# Shaping a minibinder against a phage tail assembly protein

Let's begin with the surface our binder covers: a mostly helical face of a phage tail assembly protein from Ignatzschineria rhizosphaerae. Leucines, a methionine and a phenylalanine lie among asparagines and glycines, with several acidic side chains nearby.

Here is the target, possibly one domain of the protein: MSKKEEKINETITGVTLKLDEPVMIGEKEYTEITLKKPLAGNLKGISITQLQSGDTQQVMNFVSAVSDWPLPSVERLSLGDLNMINNIVLGFLFPKNLNDLVKGLQESGAEIQLLTTQAM

And here is our starting binder, 66 residues forming two helices: SKEEELKKLLEENEKFSKESRAGLIKLFKKDDDDEETSKKLRDLMKKIYKHSKRFQKRKREIAARQ

The binder's first helix crosses target Leu90, while its second runs from target Asp100 past Met84 toward Asp20. All structures and effects on binding here are computed, so treat them as plausible guesses rather than measurements. Each trial mutates the working design, meaning the best binder so far.

## Trial 1

We start with Ser17 to Asn, Asp33 to Asn and Ser52 to Thr. The modelled interface improves. Both serines only grazed the target. Now Asn17 hydrogen-bonds to target Asn83, as does binder Asn13, and Thr52, with its extra methyl, rests against target Gly80 and Met84. Loop position 33 makes no lasting contact either way. We can't divide the credit, and all three mutations enter the working design.

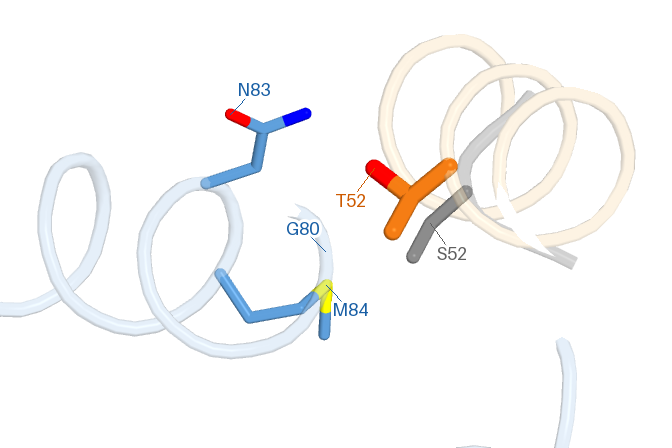
Ser52 to Thr beside target Gly80, Asn83 and Met84, with the old side chain gray, the new one orange and target residues blue. Each close-up shows one of several predicted models, with close polar atoms joined by dashes; the text follows the consensus of the predictions, so the two can differ.

## Trial 2

Next come Phe28 to Gln, Tyr49 to Met and Gln56 to Asn. We expect a far weaker binder. Phe28 lay against target Leu90, Phe94 and Asn97, Tyr49 against target Met84 and Ser108 through Ala110, and Gln56 against target Asp20 and Gly80. Losing two aromatic rings plausibly hurts, but this variant can't be placed reliably, so its contacts are unknown.

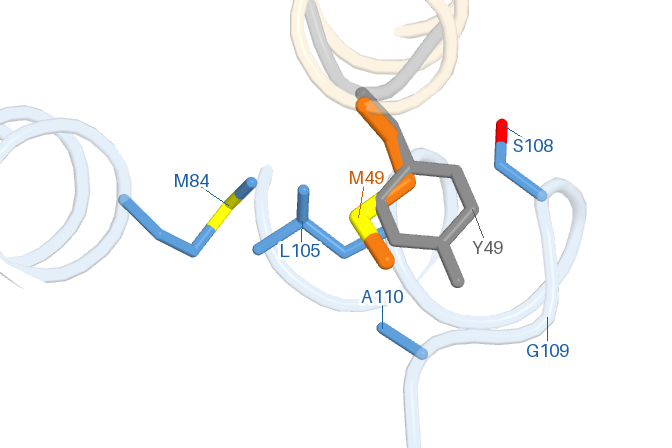
Tyr49 to Met near target Met84, Leu105 and Ser108.

## Trial 3

Met45 to Phe, in the second helix, is predicted to diminish binding sharply. Both side chains touch target Leu101, Gly104 and Leu105, although binder Leu41 now loses target Asp100. Perhaps a rigid ring fits poorly where flexible methionine can adapt.

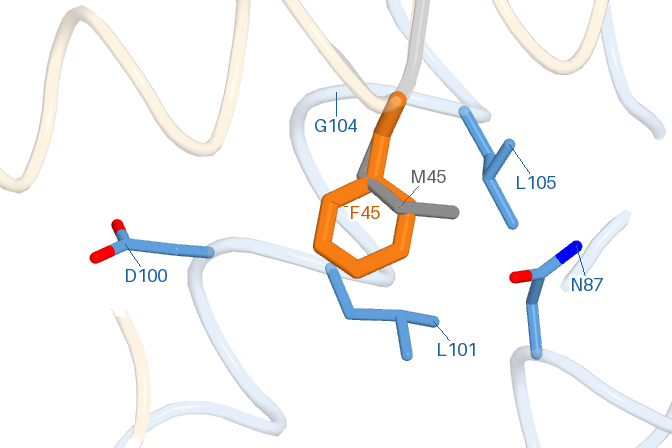
Met45 to Phe among target Leu101, Gly104 and Leu105.

## Trial 4

What about Phe55 to Thr? The modelled interface deteriorates. Late in the second helix, the ring covered target Leu79 and Gly80, whereas threonine hardly reaches that leucine. Glycine leaves its backbone exposed, and a broad ring probably covers it better.

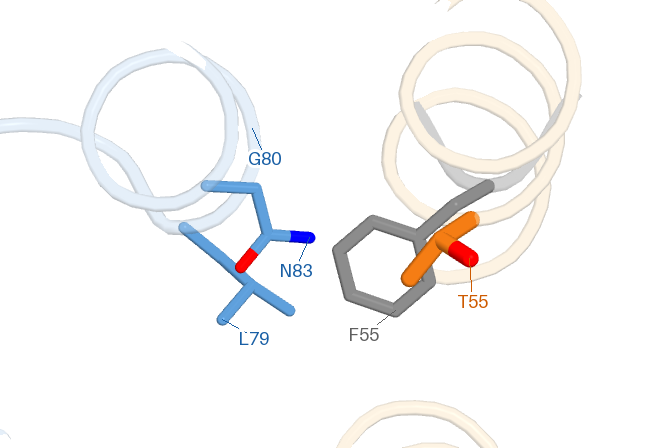
Phe55 to Thr beside target Leu79, Gly80 and Asn83.

## Trial 5

Lys29 to Gln, in the first helix, leaves predicted binding about the same. Lysine had no steady partner, and glutamine merely brushes target Phe94. We keep lysine.

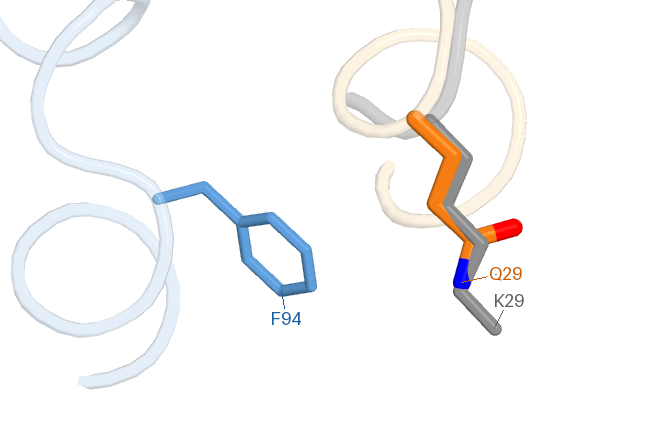
Lys29 to Gln near target Phe94.

## Trial 6

With Gln56 to Tyr, we expect a weaker binder. Tyrosine leaves target Asp20, keeps Gly80 and hydrogen-bonds to the backbone of target Leu79. However, binder Phe55 loses that leucine, and binder Asn13 and Asn17 lose their bonds to target Asn83. Accommodating the ring seems to cost more than its new bond repays.

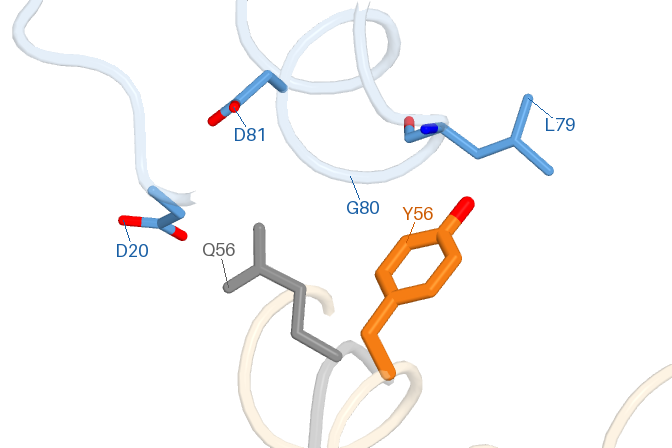
Gln56 to Tyr with target Asp20, Leu79 and Gly80.

## Trial 7

Now take Asp32 to Glu, Ser38 to Ala and Lys53 to Tyr. Predicted binding holds level. Loop position 32 gives up a salt bridge to target Lys96, position 38 a hydrogen bond to target Asp100, and position 53 a salt bridge to target Asp20. Either these links matter little, or gains such as binder Gln56 hydrogen-bonding to that same Asp20 compensate. The working design stays put.

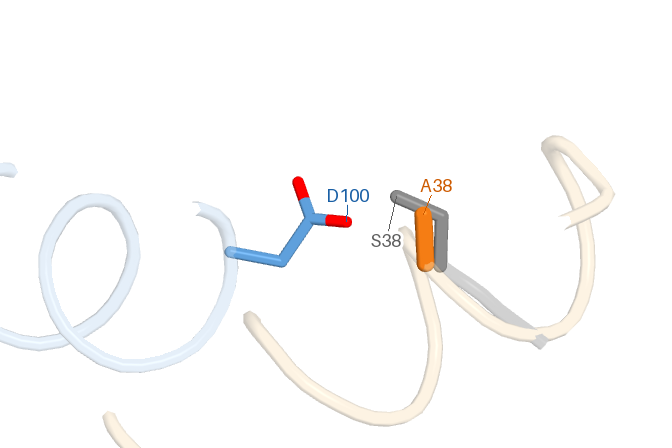
Ser38 to Ala beside target Asp100.

## Trial 8

Phe28 to Tyr, Leu41 to Ala and Lys59 to Arg are together predicted to diminish binding. Tyr28 trades target Leu90 for Leu101, and Ala41 loses leucine's contacts with target Asn97 and Asp100. Arg59 gains a salt bridge to target Glu21. Lost packing may outweigh that gain, though no mutation is isolated here.

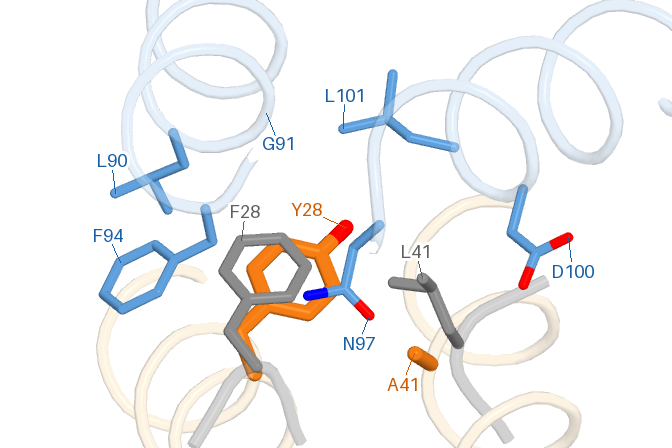
Phe28 to Tyr and Leu41 to Ala near target Leu90, Phe94, Asn97 and Asp100.

## Trial 9

Lys40 to Gln makes no appreciable difference to the modelled interface. Neither side chain engages the target from this spot on the second helix, and lysine stays.

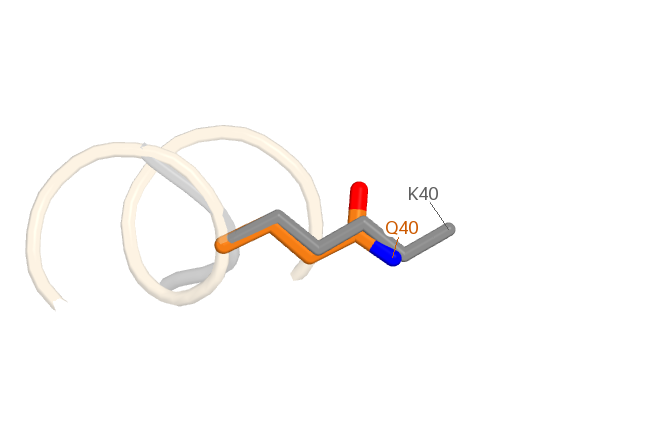
Lys40 to Gln, with no target residue close enough to draw.

## Trial 10

One position along, we try Leu41 to Ile, which is predicted to boost binding. Isoleucine meets the same target residues, Asn97 and Asp100, so the contacts don't explain the gain. Branching nearer the backbone may simply fit more snugly. Ile41 joins the working design.

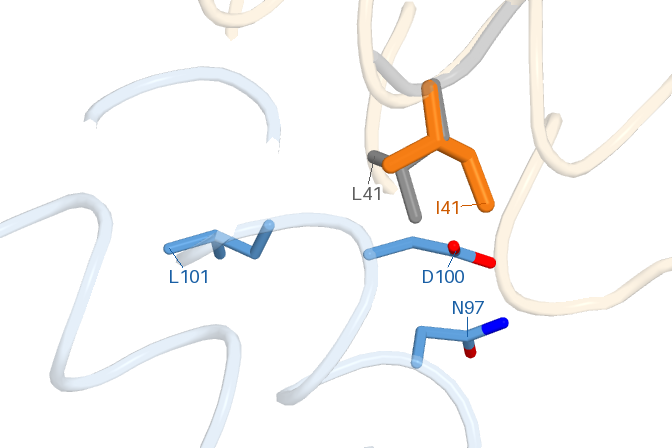
Leu41 to Ile beside target Asn97, Asp100 and Leu101.

## Trial 11

Consider Arg21 to Leu, Phe28 to Tyr and Tyr49 to Gln. The modelled interface deteriorates badly. From the first helix, Arg21 hydrogen-bonded to the backbone of target Leu51, Gln52 and Asn86, which leucine's side chain cannot do. Tyr28 exchanges target Leu101 for Gly91, and Gln49 loses target Gly109 and Ala110. The missing backbone bonds are a likely culprit, but all three mutations could contribute.

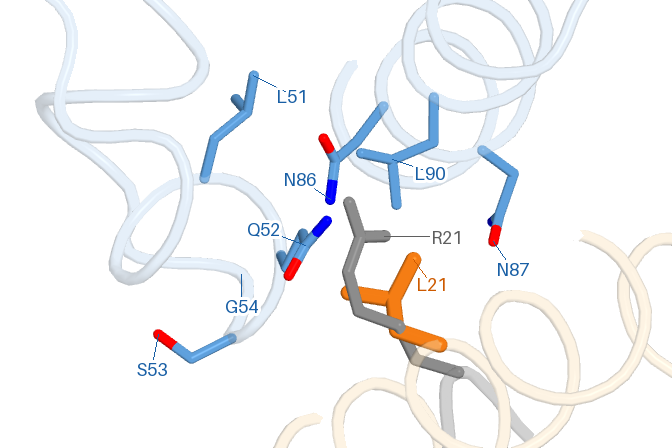
Arg21 to Leu among target Leu51, Gln52, Asn86 and Leu90.

## Trial 12

After Lys8 to Ala, Gly23 to Glu and Ser38 to Lys, expected binding is essentially unchanged. Positions 8 and 23 stay clear of the target. Lys38 leans on target Asp100 without serine's hydrogen bond, again suggesting that bond is dispensable. None is carried forward.

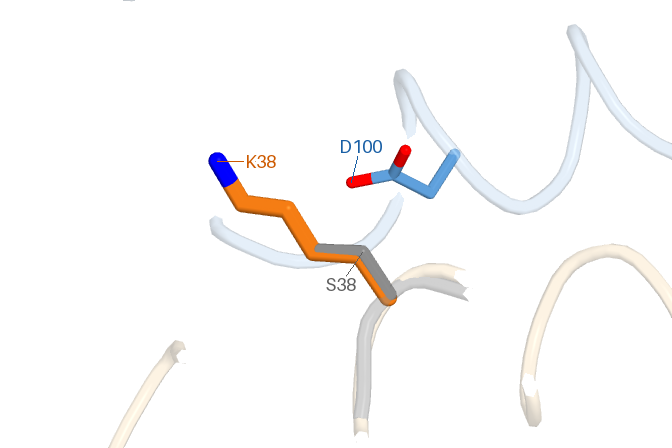
Ser38 to Lys beside target Asp100.

## Trial 13

Tyr49 to Met, Thr52 to Met and Gln56 to His are expected to give a much weaker binder. Met49 reaches target Leu105 but loses Gly109 and Ala110. Met52 leaves target Gly80 and Met84 for Asn83, and His56 hydrogen-bonds to that same asparagine, while binder Asn13 and Asn17 lose it. Binder Arg21 also loses its bond to target Asn86. Larger side chains may be crowding the first helix away.

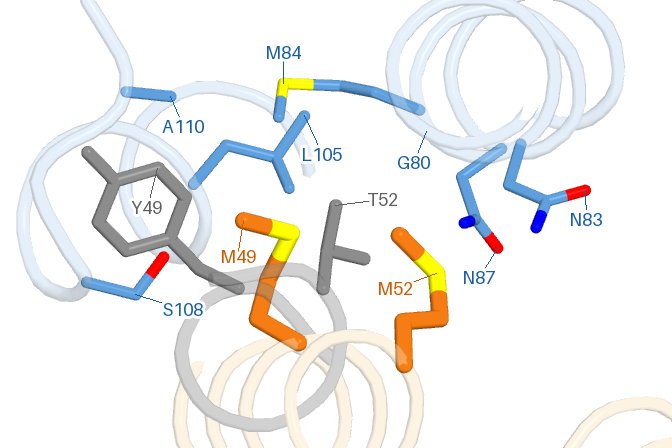
Tyr49 to Met and Thr52 to Met near target Gly80, Asn83, Met84 and Ser108.

## Trial 14

Reversing a charge with Lys59 to Glu leaves predicted binding much as it was. Lysine had no regular partner. Glutamate sits near target Glu21, but water may screen the repulsion. We retain lysine.

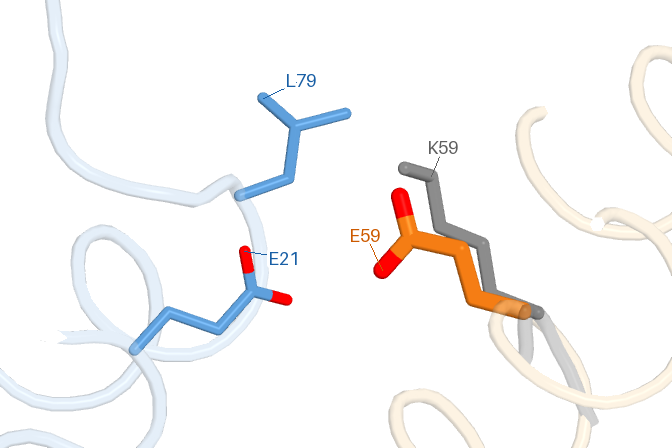
Lys59 to Glu near target Glu21 and Leu79.

## Trial 15

Here we combine Ser38 to Lys, Phe55 to Arg and Gln56 to His, and the modelled interface deteriorates. Lys38 finds a salt bridge to target Glu5, and His56 a hydrogen bond to target Glu21. Yet Arg55 only skims target Leu79 and Gly80, which phenylalanine covered, and binder Asn13 loses target Asn83. The new polar links apparently can't cover the losses.

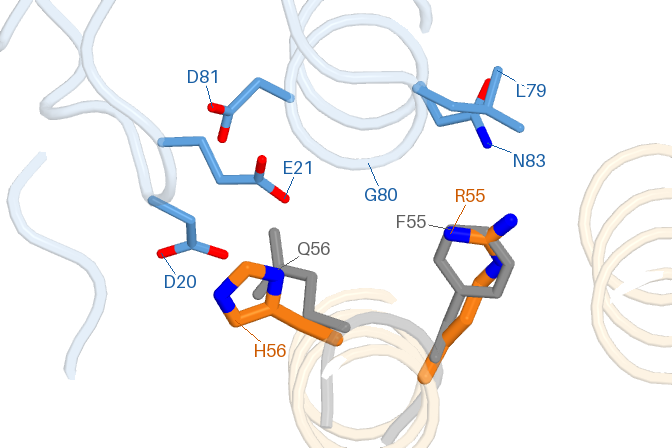
Gln56 to His and Phe55 to Arg with target Asp20, Glu21, Leu79 and Gly80.

## Trial 16

Asp34 to Ser, in the connecting loop, has little predicted effect. Neither residue holds a contact with the target, and aspartate remains.

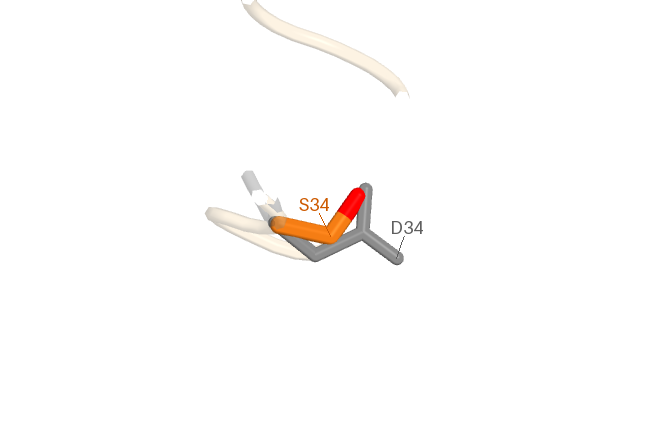
Asp34 to Ser, with no target residue near enough to show.

## What the predictions favor

The best design overall carries Ser17 to Asn, Asp33 to Asn, Leu41 to Ile and Ser52 to Thr. Its interface is confidently modelled, and it is expected to be a far stronger binder than our starting point.

Its sequence is: SKEEELKKLLEENEKFNKESRAGLIKLFKKDDNDEETSKKIRDLMKKIYKHTKRFQKRKREIAARQ

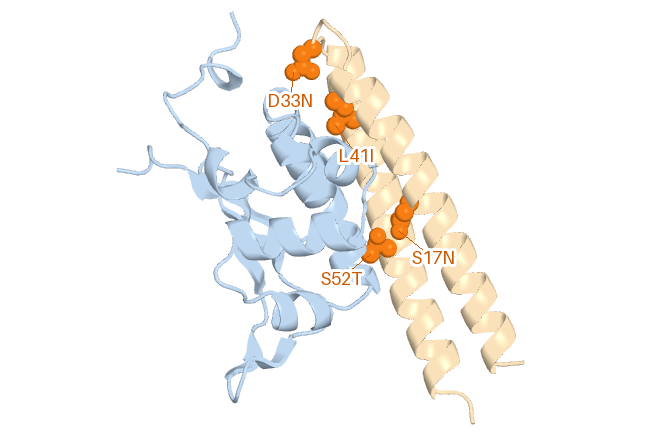
The final complex, target pale blue and binder pale orange, with side chains that differ from the start as orange spheres.

So what does this target want? On the binder's first helix, the predictions favor Arg21 bonding to target backbone, Asn13 and Asn17 sharing target Asn83, and Phe28 against target Leu90 and Phe94, although that evidence comes from combined mutations.

On the second helix, single mutations point to flexible methionine at 45, branched isoleucine at 41, a hydrophobic ring at 55 and glutamine over tyrosine at 56. Combined mutations also support tyrosine at 49 and compact threonine at 52. Binder Arg42 and Arg60 pair with target acids, but remain untested.

The binder's loop and positions 29, 38, 40 and 59 look tolerant. What the predictions discourage is adding rings at 45 or 56, stripping the existing aromatics, or gaining a peripheral polar contact at the expense of packing and the hydrogen bonds to target Asn83.